The starting design is an 80-residue minibinder that lays its first strand alongside a strand of its target, a virion structural protein from Streptomyces.

Target sequence: MATPISFFRGTAPTTLTTAYTVPEAGTAIVTNIVAANPGTAVGAVVVKLDGVEILPAVGIAAKGVLTLEINQVISEDQTIQVQGSGSACTLHVCGVEVV

Starting binder: GPVLPITSAQVRLMMRIYKLFGANVQRITFYDPEAEEVEVVEPGEVEVDEKEIEEEVEEYAEEAPWLAELFKPLKKAAAQ

Predicted complex (target, then binder):
């Protein structure tokens, strides 16, 4: 069964945090990442899929945005990890969970 | 975290890195503060040559060292 899902939505935490772990016998497809900086200084975001950075502390301008449209498959027990630094950015990571 | 905001040239290099290693990134949309506009980069807009990409990543070692942090792990993952 395939379910549209938000893997993470909120302010990027200042410590690298596991936002999601793929369930047993599951697969997840990450389709979109959106990072927005509502602040007045540069903010940076990290997103790791299965421990590998897809966004490696990329700087987002004050009042700016960065989005990725992707198709990244992760499997049982693999993780999505997120982190922010500098100006606090909001982060949205979403896609489909298949169990 | 980086001190400077991402530039259009850096985003285009990001896309070339993703494309080189088959990371299935279909679109990057970002605000470019120098141009004062939102820009869109898609894989069809960039060309891939691994030697050129690697040289450019090295040229960014001071300004945008995060490009090397993108390049190295994706290269390692693709080799497996």

Binder residues Q26, R27, T29 and Y31 pair through backbone hydrogen bonds with the target's V65, T67 and E69. From the binder's helices, Y18, W66 and L70 cover a hydrophobic patch around target I54, P56 and V58.

All structures are predicted, and each effect comes from comparing computed assessments of the interface, not from measurement. Each round makes a replacement in the template, the best binder so far.

## Round 1: Q26N

Binder Q26 packs against target E69 and I70 and hydrogen-bonds to the I70 backbone, so what does a shorter amide do?

Predicted affinity hardly moves. N26 loses I70 but keeps its backbone pairing with target E69, which probably matters more.

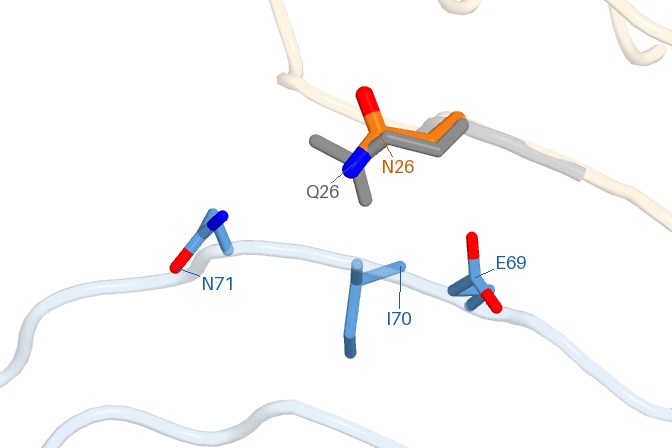
Q26N beside target E69, I70 and N71, with the old side chain gray, the new one orange and target residues blue. Only one of the repeated predictions is pictured each time, with dashes for its possible hydrogen bonds; the text goes by what most predictions agree on, which may be fewer bonds.

## Round 2: L4K

What happens when binder L4, a loop residue grazing target V42 and G59, becomes lysine?

The modelled interface is about as good as before. K4 stays just as peripheral, which likely makes its charge easy to accommodate.

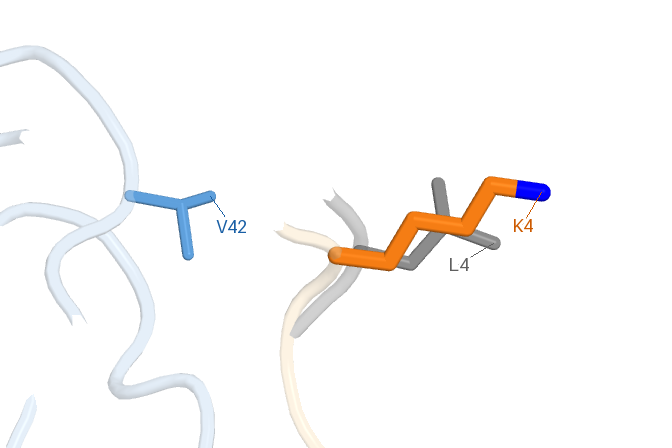
L4K near target V42.

## Round 3: A23S

Binder A23 hydrogen-bonds to target Q72 through its backbone. Does adding a hydroxyl matter?

Predicted affinity holds steady. Serine keeps the same bond, which needs no particular side chain.

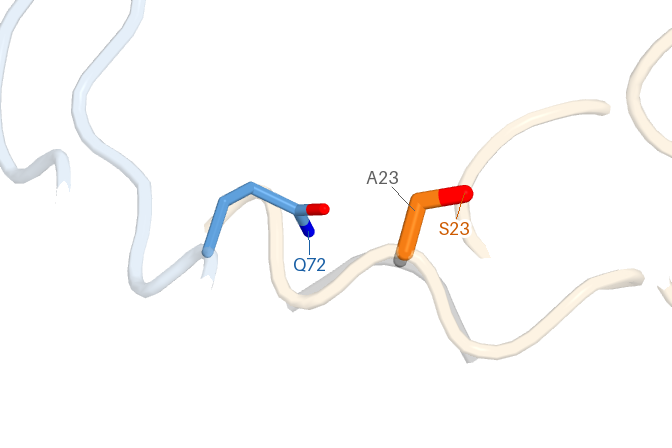
A23S near target Q72.

## Round 4: N24S

How does serine fare in place of binder N24, whose backbone pairs with target N71?

It leaves predicted affinity about level. S24 keeps the pairing, rests against N71 and adds a backbone bond to target Q72, without evident benefit.

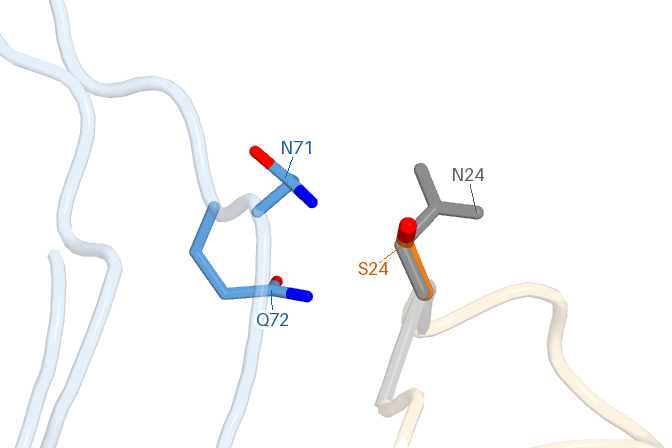
N24S with target N71 and Q72.

## Round 5: N24M

And if N24, still paired with target N71, becomes a long, nonpolar methionine?

Again the modelled interface neither improves nor deteriorates. M24 lies against N71 and retains the backbone bond, so this loop seems to have room for a flexible side chain.

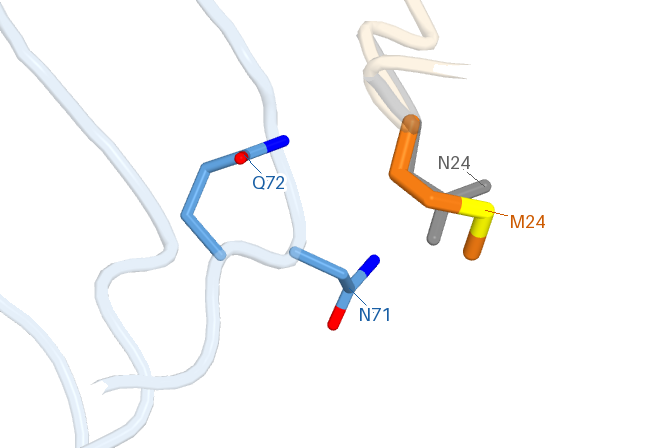
N24M with target N71 and Q72.

## Round 6: L70Q

Binder L70, on the third helix, sits against target I54 and P56. What does glutamine do there?

Predicted affinity decreases, and leucine stays. Q70 touches P56 but loses I54, probably because a polar amide is a poor cover for this hydrophobic patch.

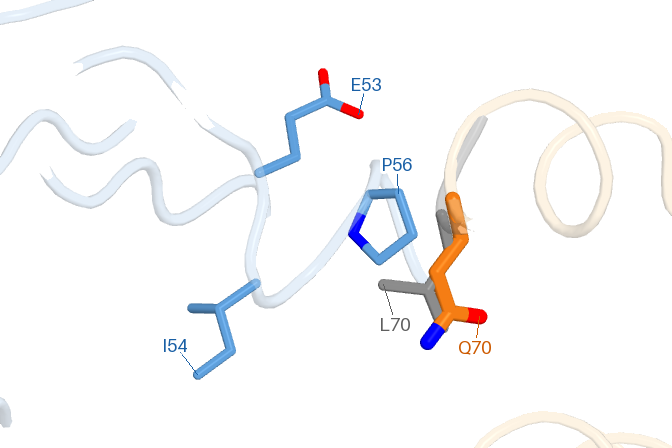
L70Q with target E53, I54 and P56.

## Round 7: T29F

Binder T29 pairs with target T67, backbone to backbone. What comes of giving it an aromatic ring?

The modelled interface improves, and T29F enters the template. F29 keeps the pairing and lies across target V65 and T67, likely adding buried nonpolar surface between the strands. Nearby contacts also shift, with binder D32 meeting target A61 and binder P33 moving to target K63.

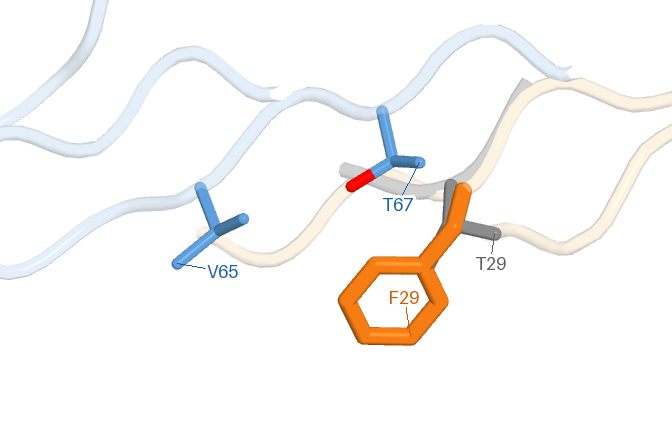
T29F with target V65 and T67.

## Round 8: N24L

In this template, binder N24 both pairs with and leans on target N71. How does leucine compare?

With leucine, predicted affinity decreases. The pairing survives and a backbone bond to target Q72 appears, but the packing on N71 goes, and binder F29 loses target V65. Since methionine is tolerated in the earlier template, leucine's branched shape is a likelier cause than its hydrophobicity.

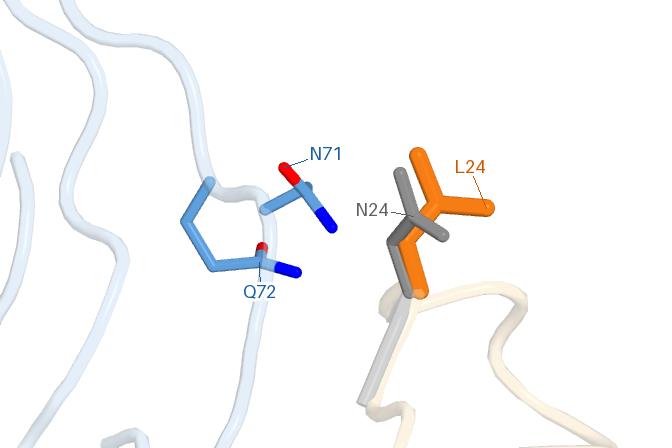
N24L with target N71 and Q72.

## Round 9: V25H

What follows when binder V25, which nestles against target I70, becomes histidine?

The modelled interface deteriorates sharply. H25 only skims target E69 and N71, and the neighbouring binder residues lose their bonds to target N71 and Q72. The larger, more polar ring apparently cannot take valine's seat and displaces the loop.

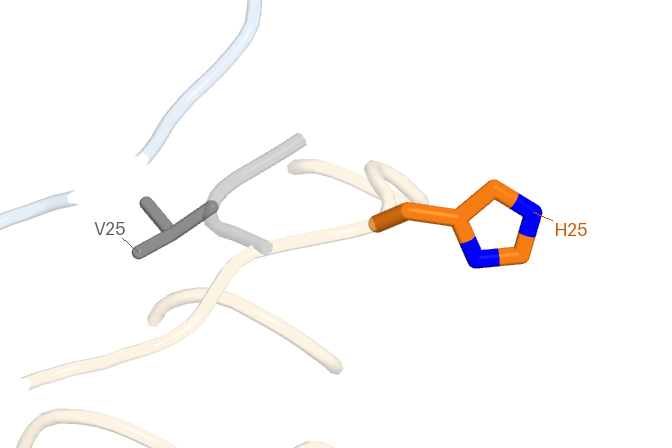
V25H, with the template laid onto the variant's pose and no target residues drawn.

## Round 10: I28V

Binder I28 packs against target L68 from the middle of the paired strand. Does removing one carbon make a difference?

Predicted affinity decreases greatly. V28 still touches L68, but binder F29, D32 and P33 lose their packing on target V65, A61 and K63. Isoleucine's full bulk may be needed to seat the strand.

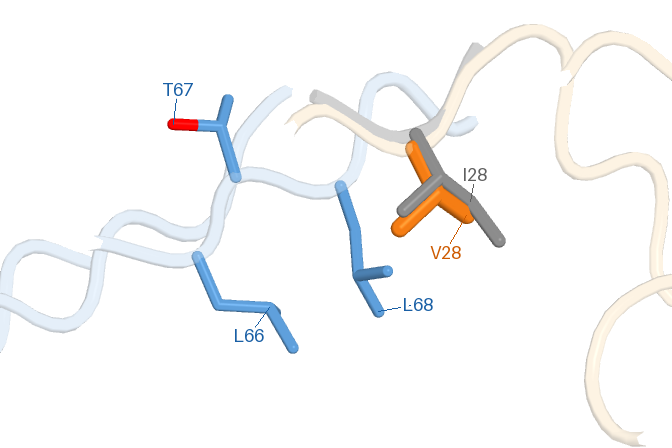
I28V with target L66, T67 and L68.

## Round 11: E69Y

The binder's own E69 touches target P56 and lies near the like-charged target E53. What does an uncharged tyrosine change?

Very little changes in predicted affinity. Y69 removes the charge pairing but only brushes E53 and P56, suggesting that the repulsion costs little.

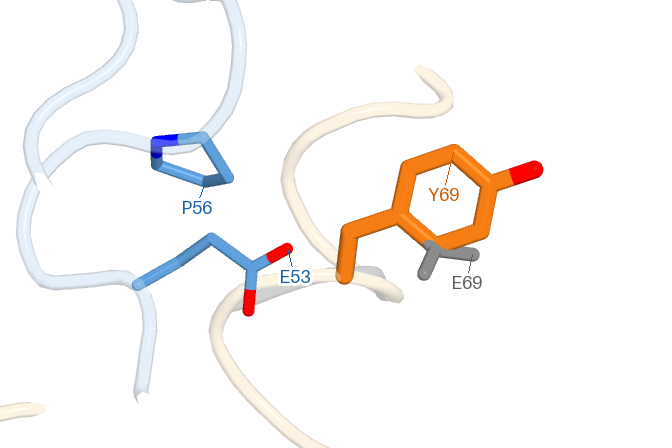
Binder E69Y with target E53 and P56.

## Round 12: F30H

Binder F30 now makes only glancing contact with target V65 and L66. How does a smaller, more polar ring fare?

Predicted affinity increases, and F30H is carried forward. H30 also scarcely touches them, while binder Y31 gains packing on target V65 and binder E69 is no longer close to target E53. Similar shifts bring no gain in round 11, so the contacts do not explain this one.

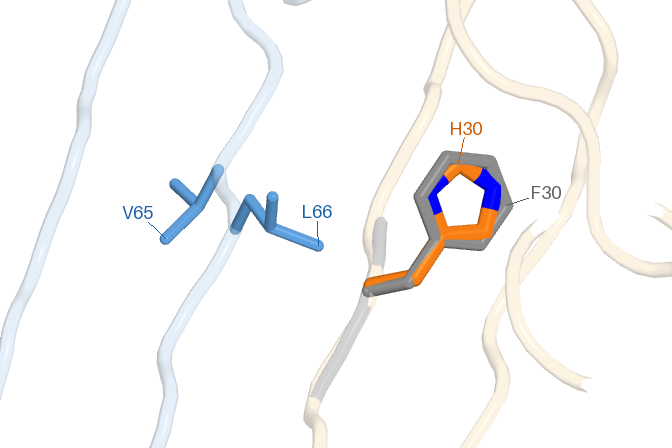
F30H with target V65 and L66.

## Round 13: E69R

With binder E69 now just grazing target E53 and P56, what does reversing its charge do?

The modelled interface is no better or worse. R69 hydrogen-bonds to the P56 backbone but forms no salt bridge with E53, and the new bond may merely replace one to water.

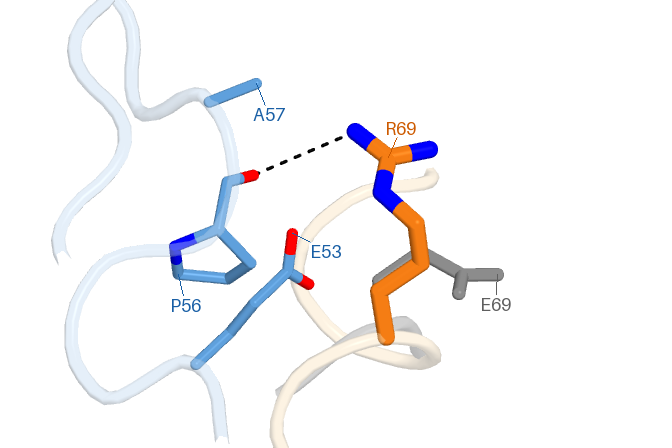
Binder E69R with target E53, P56 and A57.

## Round 14: Q26N

Binder Q26 now rests on target I70 and bonds to the backbone of target N71. Does shortening it matter in this setting?

Predicted affinity is essentially unchanged. N26 gives up both contacts yet still pairs with target E69, again pointing to the backbone as this position's main contribution.

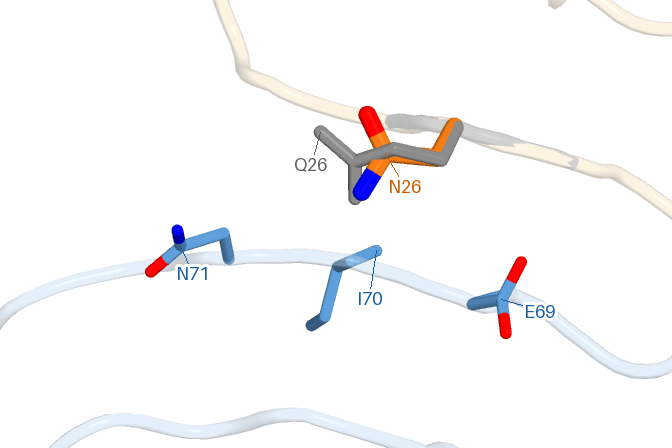
Q26N with target E69, I70 and N71.

## Round 15: I28Y

What if binder I28, packed against target L68, grows into a tyrosine?

The modelled interface deteriorates severely, and the binder can no longer be placed with confidence. No new contacts can be trusted, but the bulky ring plausibly crowds the paired strands apart.

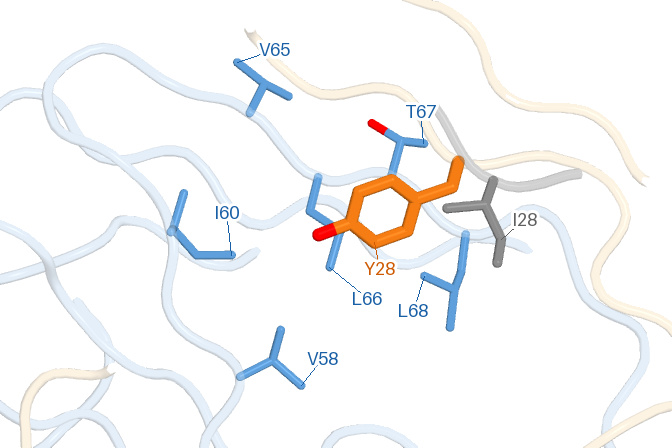
I28Y laid onto the template's pose, with target V58, I60 and V65 through L68.

## Round 16: P73A

Binder P73, in the third helix, is only just within reach of target V52. What is the effect of alanine?

The modelled interface improves, so P73A joins the template. A73 only brushes target V52 and E53, but binder A77, a turn further along, now packs against V52. Proline disrupts helical hydrogen bonding, so removing it may let the helix settle against the target.

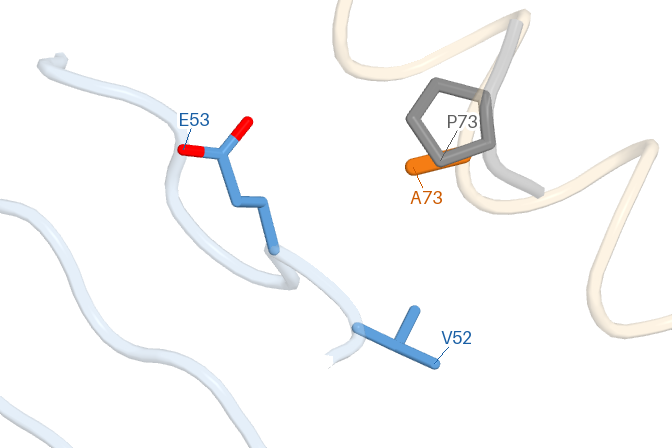
P73A with target V52 and E53.

## Round 17: P5S

Binder P5 lies in a loop against target V42 and A61. How does this proline respond to replacement by serine?

Predicted affinity stays much the same. S5 keeps both contacts, so the rigid ring appears dispensable.

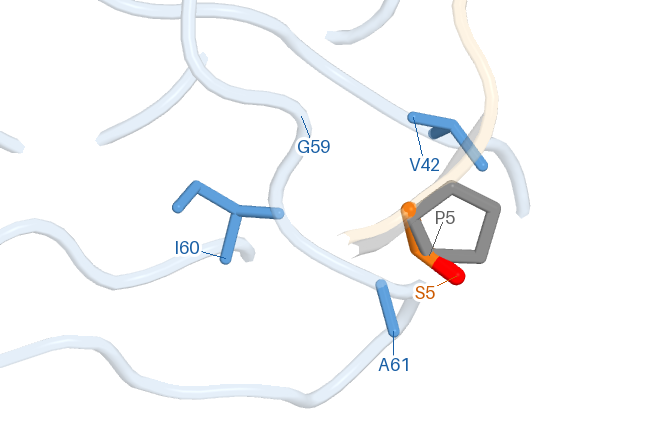
P5S with target V42, G59, I60 and A61.

## Round 18: E69R

Binder E69 is again close to target E53 and resting on target P56. What does arginine do now?

There is no appreciable change in predicted affinity. R69 only skirts target E53, P56 and A57, further suggesting that charge here counts for little.

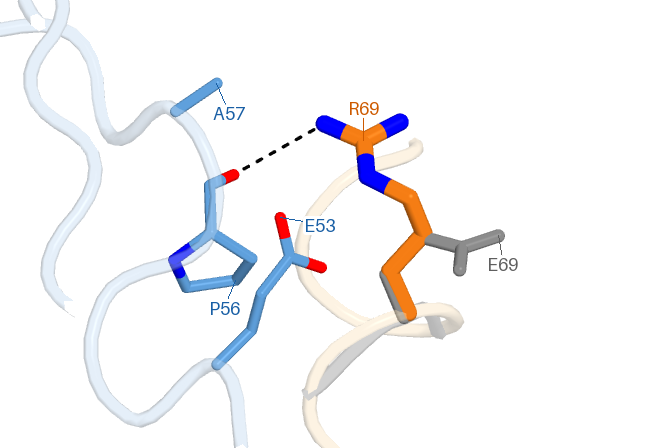
Binder E69R near target E53, P56 and A57.

## Round 19: I28S

What happens when binder I28, the partner of target L68, becomes a small, polar serine?

Predicted affinity decreases steeply, and no reliable bound arrangement emerges. Serine presumably leaves unfilled the hydrophobic space that isoleucine occupies.

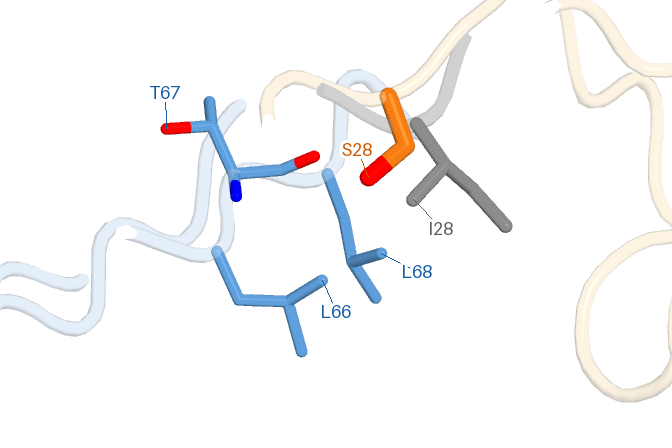
I28S laid onto the template's pose, with target L66, T67 and L68.

## The resulting design

The best design is the template from round 16, T29F + F30H + P73A, whose modelled interface is confidently placed and greatly improved over the start.

Final binder: GPVLPITSAQVRLMMRIYKLFGANVQRIFHYDPEAEEVEVVEPGEVEVDEKEIEEEVEEYAEEAPWLAELFKALKKAAAQ

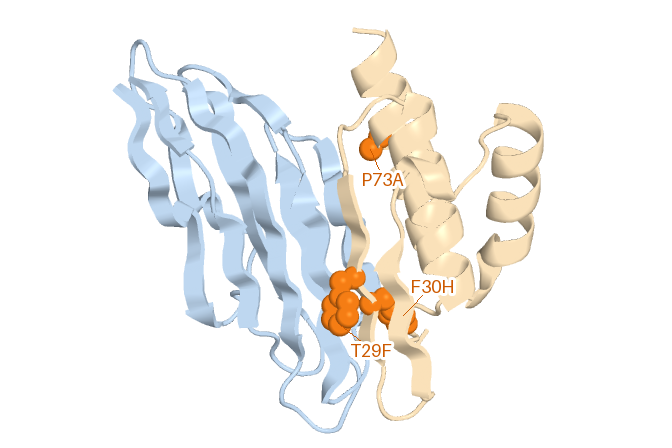
The final complex, with the target pale blue, the binder pale orange and the side chains of T29F + F30H + P73A as orange spheres.

## What this target wants

The predictions favor a binder strand paired along target V65 to E69 and seated by closely fitting hydrophobic side chains: isoleucine at binder position 28 against target L68, and valine at 25 against target I70. Along that strand they prefer phenylalanine at 29, covering target V65 and T67, and, for unclear reasons, histidine at 30. On the binder's third helix, they favor leucine at 70 over target I54 and P56, and alanine rather than proline at 73. Binder I6, Y18, R27 and W66 also make contacts, but their importance is untested.

Binder positions 4, 5, 23, 26 and 69 accept the replacements tried without gain, and position 24 accepts serine or methionine. The predictions argue against leucine at 24 and glutamine at 70, and most strongly against histidine at 25 or making I28 smaller, bulkier or polar.